Mutating a nanobody against a DUF739 family protein

A phenylalanine on a target loop sits at the centre of this site, ringed by side chains from the nanobody's CDRs and framework. The target is a DUF739 family protein from Bacillota. All structures and binding effects here are model predictions, and experiments might show something different.

Target sequence: MNYVYDYSRFRGDIKAKFKTECNFSRAMGFTSQNSLSDRFNGKVAWRQDEMKKACELLEQPLEMVKTYFFTYVVRK

Starting nanobody: QVQLQESGGGLVQAGGSLRLSCAASGNTSSIDWMGWYRQAPGKEREFVAAISRDGLTFYADSVKGRFTISRDNAKNTVYLQMNSLKPEDTAVYYCASVLQPYWGQGTQVTVSS

Predicted structure:
């Protein structure tokens, strides 16, 4: 079974607001160029303070945390 | 590594209540988010609720107002209080260390009409 966390809504909103993930990563205060990709591929778990900051930067309500980070889907 | 063990599942009539528990053991100091997912027959596993180490909670829209997630950090245990149960809540409930690869074996909850 191939369930993974689905960040597609989150990544779409990042692109819409910041144009690139690199711009968003900088706004998050990440200093490594792999910081964002490591979180998306599951190497590093998102912390709750990072989830809150992401919603603030995207100007989205905190309720979006469940949509952005807790969606679990079958990988196809 | 972390082991998760669910308990408290069972058969209950619609409108009833049930409390699930999930005990974590092993290297639990690295766990920030604990939560519950559920899977009904023929459906995809879906998010139910999550709670952070600091007590921040999120719920799926379908359970909001009826389910309450809580956490006892000293016991490394998370609880799901399920009230006003509906037949649609029938599923296997899985405890998870959310955003980490640790899952319990699942506990069956069956709500009869």

Numbering is sequential along each chain and follows no antibody scheme. That central residue is target F70, surrounded by binder W33, F47, A50, F58 and V98. Nearby, CDR1 and CDR2 meet target Q48, while CDR3 lies against target Y5. All mutations are in the binder, each made on the best design so far, the parent sequence.

1. S52T/F58K is expected to be a much weaker binder than the starting nanobody. In the parent sequence, S52 hydrogen-bonds to target Q48, and F58 rests on target L62, V65 and F70. The mutant cannot be placed reliably. A charge on that hydrophobic patch is a plausible cause, though the threonine may contribute.

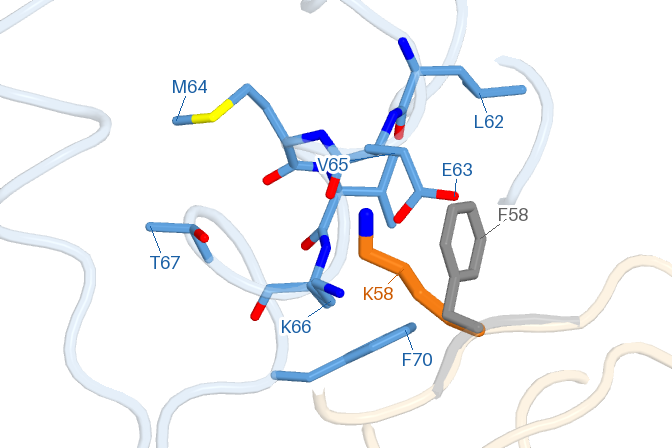
F58K laid onto the parent's pose near target L62, V65 and F70, with the old side chain gray, the new one orange and target residues blue. Each close-up shows one of several predicted models, with close polar atoms joined by dashes; the text counts only contacts that most of the models share.

2. W33F/L56F/F58Y comes out far behind in the prediction. W33 normally lies against target Q48, M51 and F70, L56 grazes the site's edge, and F58 covers the hydrophobic patch. With all three altered and no trustworthy pose, the loss cannot be assigned to any one.

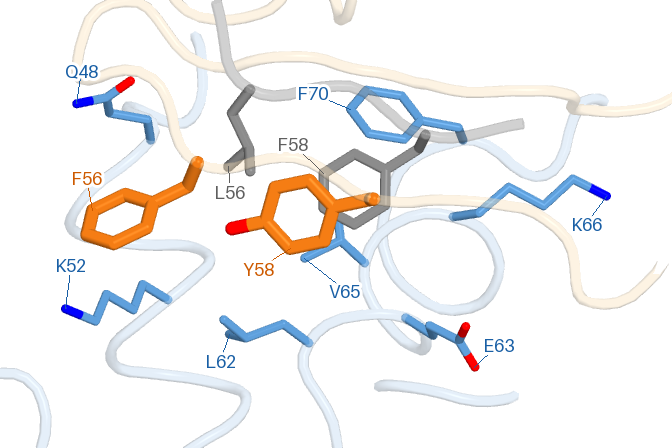
F58Y and L56F beside target Q48, K52, L62, V65 and F70.

3. For S97V the predicted effect is positive, and this mutant becomes the parent sequence. Serine and valine both only brush target Y5, so direct contact does not explain the gain. Elsewhere, binder W103 acquires a hydrogen bond to target Y72. Valine favors strand conformations and may steady the base of CDR3.

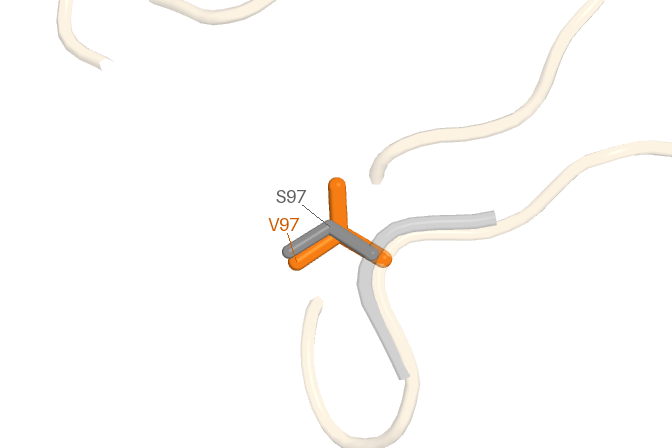
S97V, with no target residue near enough to be drawn.

4. D54K/V98P has a strongly negative predicted effect. D54 had hydrogen-bonded to target Q48, and V98 had sat against target Y5 and F70; the mutant has no dependable pose. Proline could distort CDR3, and lysine removes a hydrogen-bond acceptor, so either might be responsible.

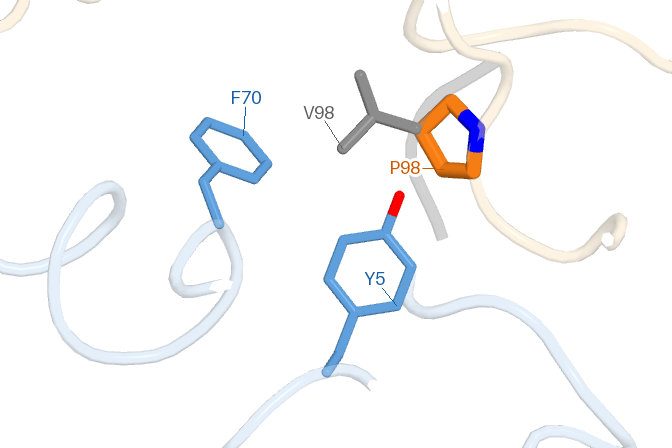
V98P superimposed on the parent's pose, with target Y5 and F70.

5. D32Q/V98I comes out ahead in the prediction, and both mutations are carried forward. Residue 32 trades a hydrogen bond to the backbone of target Q48 for packing against target A45 and R47, while binder W33 gains a hydrogen bond to the backbone of target W46. I98 still meets target Y5 and F70, perhaps filling the space better, but neither mutation is tested alone.

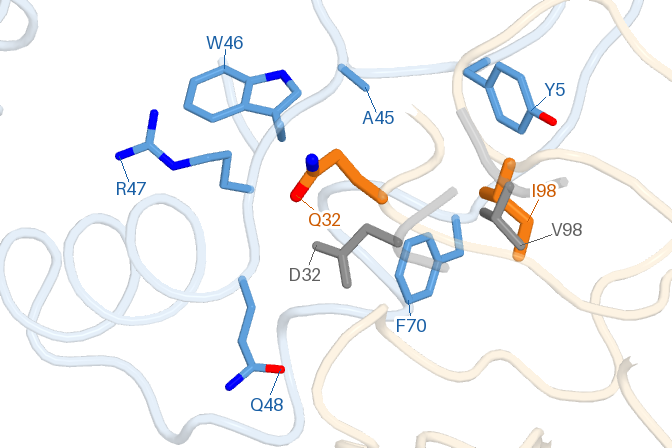
V98I and D32Q with target Y5, A45, R47, Q48 and F70.

6. With D54N/F58N, the nanobody is expected to be a far weaker binder. D54 only skims target Q48 in this parent sequence, whereas F58 is seated on target L62, V65 and F70. Losing the ring therefore seems the likelier cause, although there is no reliable mutant pose to inspect.

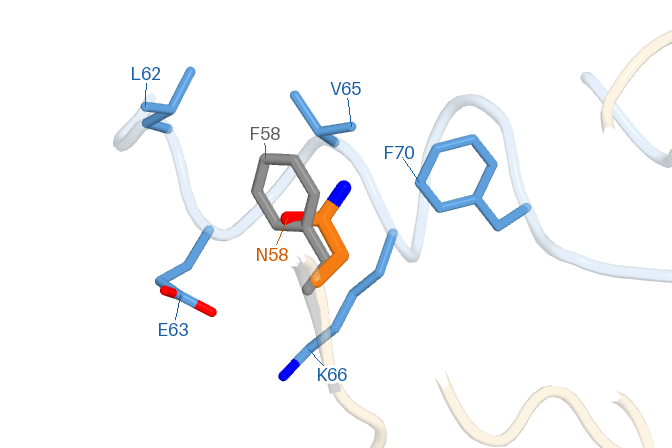
F58N placed on the parent's pose, facing target L62, V65 and F70.

7. The predicted effect of S52G/L99V is large and negative. Glycine gives up the hydrogen bond to target Q48. V99 retains the backbone hydrogen bond to target Y5 but no longer packs against it, touching target A45, W46, M51 and F69. Binder W33 also loses its bond to target W46, and binder L56 its packing on Q48. A new salt bridge from binder D54 to target K52 apparently cannot compensate.

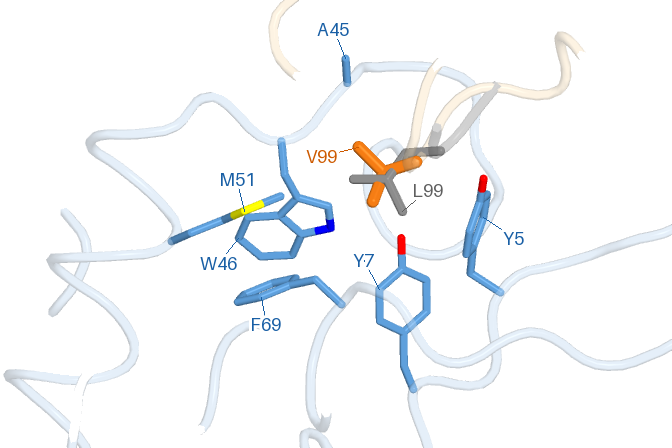
L99V among target Y5, A45, W46, M51 and F69.

8. F58K/I98F falls far behind the parent sequence in the prediction. Both original side chains touch target F70, and no convincing pose emerges once they are replaced. Lysine again brings charge to a nonpolar surface, while phenylalanine may be too bulky beside target Y5 and F70.

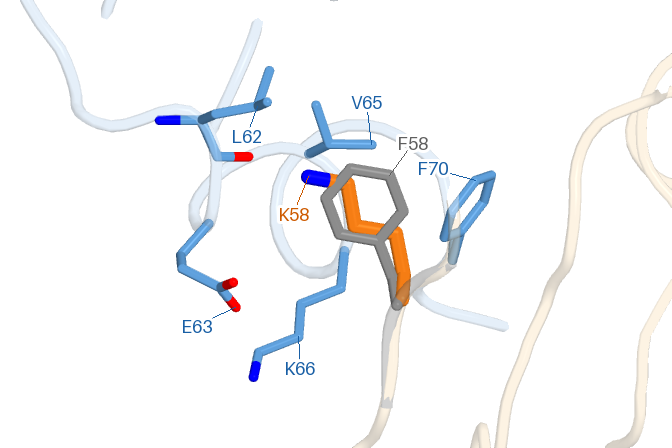
F58K overlaid on the parent's pose, near target L62, V65, K66 and F70.

9. L56I is expected to be a weaker binder. Leucine leans on target Q48, which isoleucine hardly reaches. Since the two are isomers, shape is the likely reason: branching next to the backbone leaves less bulk at the tip.

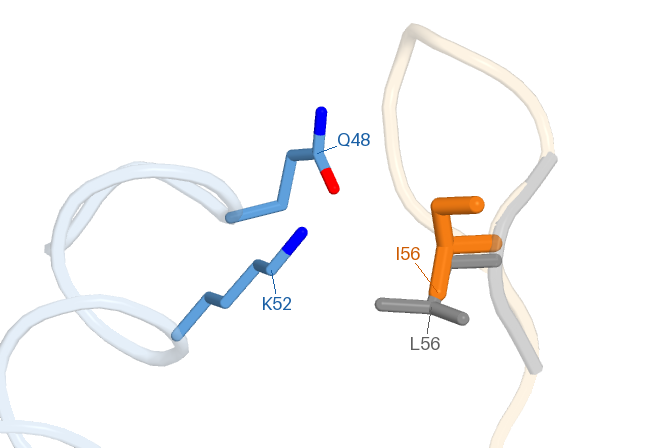
L56I next to target Q48 and K52.

10. For F58G/Y59L, the predicted effect is strongly negative. Glycine leaves target L62, V65 and F70 without the ring that covered them, and residue 59 loses its backbone hydrogen bond to target K66. The nanobody shifts, also losing the W33 bond to target W46 and the L56 packing on target Q48. This stretch of CDR2 may help set the whole orientation.

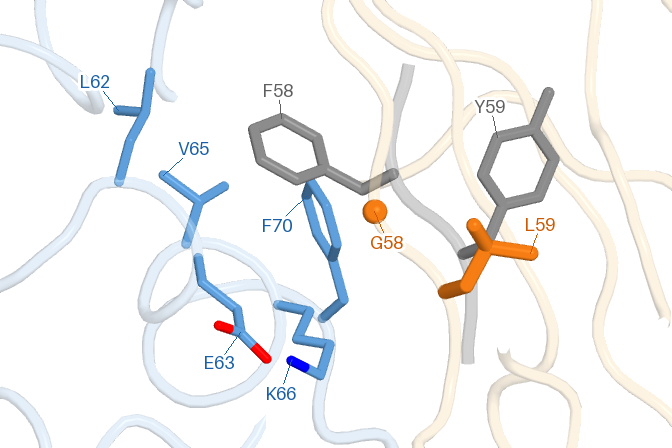
F58G and Y59L with target L62, V65, K66 and F70.

11. F58W/V97S/L99G comes out behind in the prediction. Tryptophan still covers the hydrophobic patch and extends to target E63 and K66. Glycine, however, loses the backbone hydrogen bond to target Y5 and the packing on target Y5 and W46, and V97S undoes an earlier gain. These costs may outweigh new contacts elsewhere, including binder Y37 on target Y5 and binder Q100 on target A45. The tryptophan's own effect is unresolved.

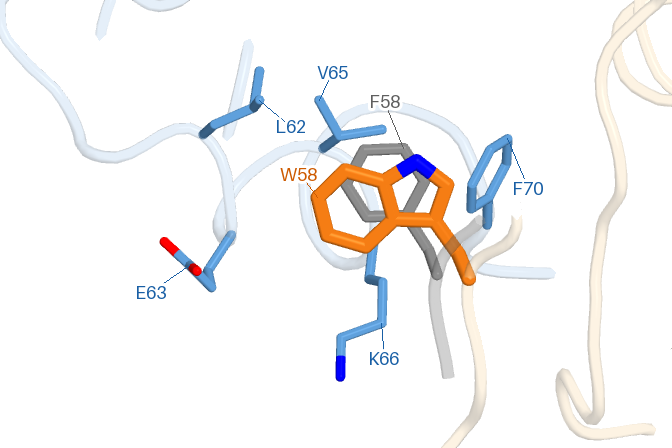
F58W against target L62, E63, V65, K66 and F70.

12. L56Y has a negative predicted effect. Tyrosine rests on target Q48 as leucine does, so the contacts offer no explanation. Together with L56I, it suggests that leucine's shape suits this spot.

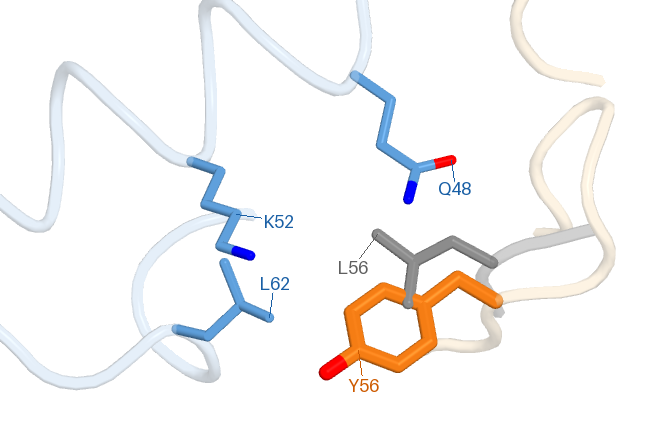
L56Y near target Q48, K52 and L62.

13. Q32W/A50W/S52N is expected to be a much weaker binder. In the parent sequence, Q32 lies on target A45 and R47, A50 touches target F70, and S52 hydrogen-bonds to target Q48. The mutant's placement is uncertain. If alanine already reaches F70, tryptophan probably has no room, though the other mutations may also hurt.

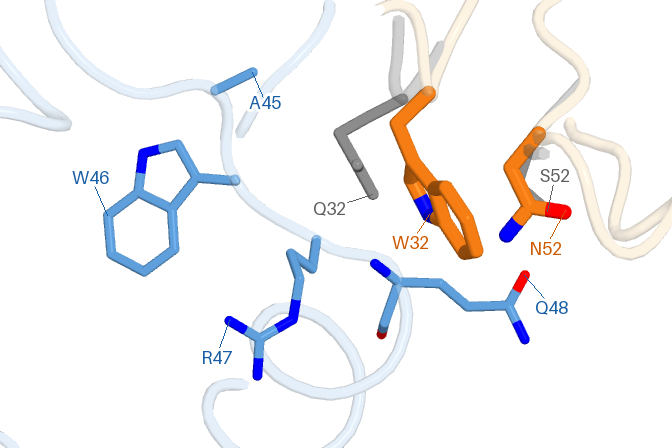
Q32W and S52N mapped onto the parent's pose, with target A45, W46, R47 and Q48.

14. A50G/I98F/L99R lands far behind in the prediction. A50 and I98 had both touched target F70, and L99 had lain against target Y5 and W46. No credible pose remains, perhaps because the mutant removes a methyl group, adds a bulky ring and introduces a charge within one largely nonpolar region.

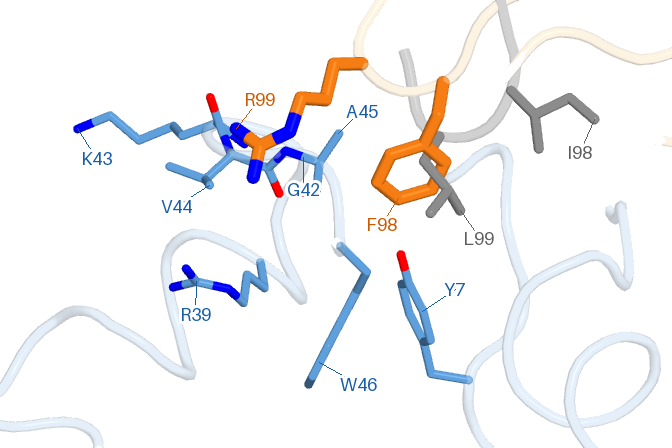
L99R and I98F set on the parent's pose, with target Y7, R39, A45 and W46.

15. Q32D/W33F/P101G is expected to be a stronger binder and becomes the parent sequence. The restored D32 regains its hydrogen bond to the backbone of target Q48. F33 cannot make tryptophan's bond to target W46 but preserves the packing on target Q48, M51 and F70, and binder L56 now settles against target L62. Residue 101 makes no lasting contact before or after, so any effect there is presumably indirect. The credit cannot be divided, but W33F, also present in mutant 2, is evidently tolerated here.

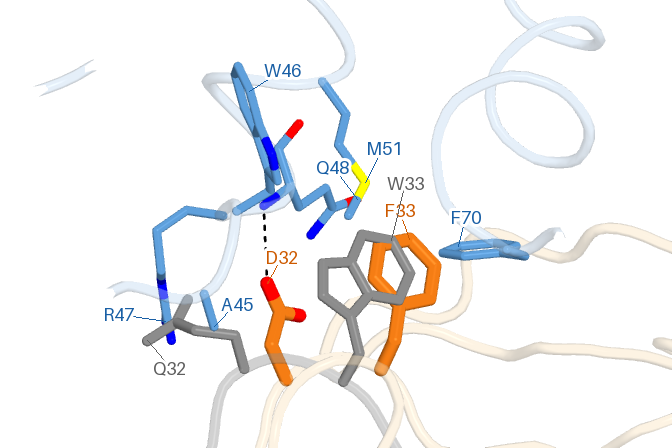
W33F and Q32D with target W46, R47, Q48, M51 and F70.

16. For F33L alone, the predicted effect is large and negative. Replacing the ring that lay against target Q48, M51 and F70 leaves no well-defined pose. Since tryptophan and phenylalanine both support this interface, the position seems to need a broad aromatic face, which leucine lacks.

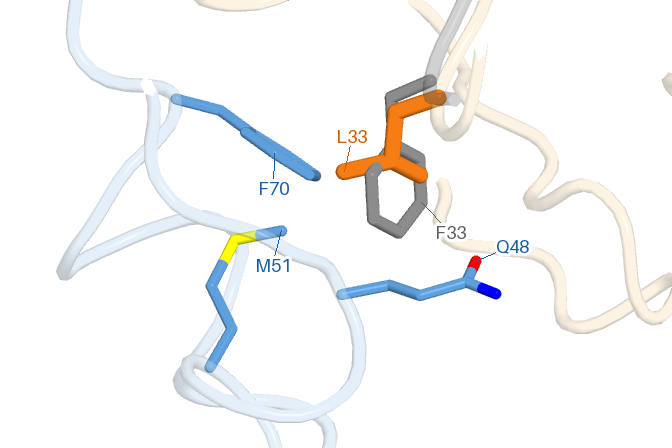
F33L beside target Q48, M51 and F70.

17. S30T/D32N/L99F comes out far behind in the prediction. Residue 30 has no stable contact either way, and N32 loses the hydrogen bond to the backbone of target Q48. F99 keeps leucine's contacts and adds target A45, M51, F69 and F70, yet binder Y59 loses its backbone bond to target K66. The larger ring may gain packing at the expense of the fit elsewhere, but D32N could equally be responsible.

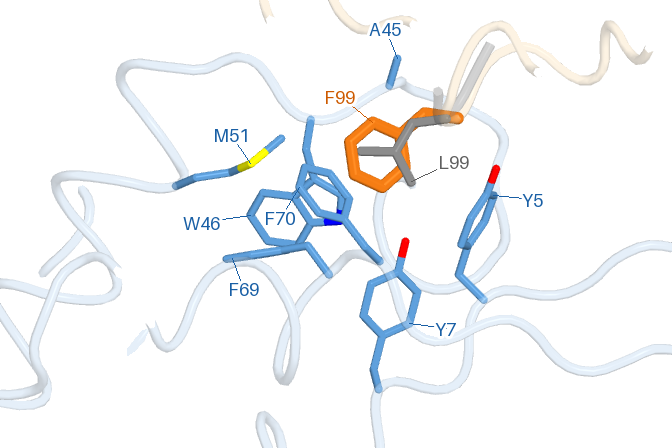
L99F among target Y5, W46, M51, F69 and F70.

The best design overall is mutant 15, which carries W33F/S97V/V98I/P101G relative to the start. It has a confidently modelled interface and is expected to be a much stronger binder than the starting nanobody.

Final nanobody: QVQLQESGGGLVQAGGSLRLSCAASGNTSSIDFMGWYRQAPGKEREFVAAISRDGLTFYADSVKGRFTISRDNAKNTVYLQMNSLKPEDTAVYYCAVILQGYWGQGTQVTVSS

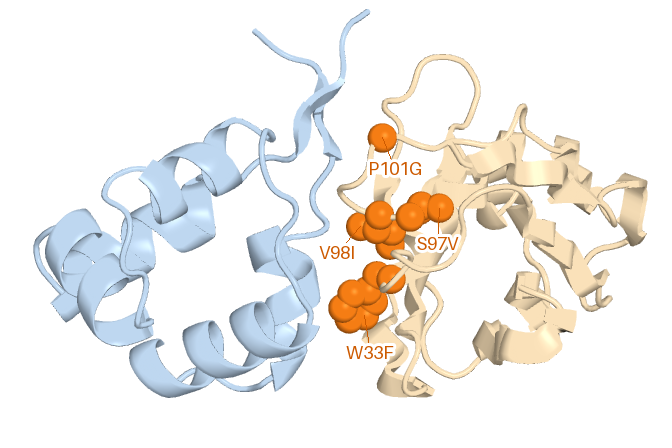
The whole final complex, with the target pale blue, the binder pale orange and side chains that differ from the start as orange spheres.

The predictions favor a close-fitting hydrophobic collar around target F70: an aromatic ring at binder position 33, small A50, aliphatic I98, and F58 extending over target L62 and V65. In CDR3 they favor valine at 97 and leucine at 99, the latter against target Y5 and W46. Around target Q48, they favor hydrogen bonds from binder D32, S52 and D54, with L56 alongside. The unmutated framework completes the interface, with Y37 and F47 at target F70, R45 and W103 on target Y72, and D61 and K64 forming salt bridges to target K66 and E63.

Single mutations argue against leucine at 33 and isoleucine or tyrosine at 56. Less directly, because they involve combined mutations, the predictions also disfavor losing the ring at 58, placing tryptophan at 50 or proline or phenylalanine at 98, and replacing S52 or L99.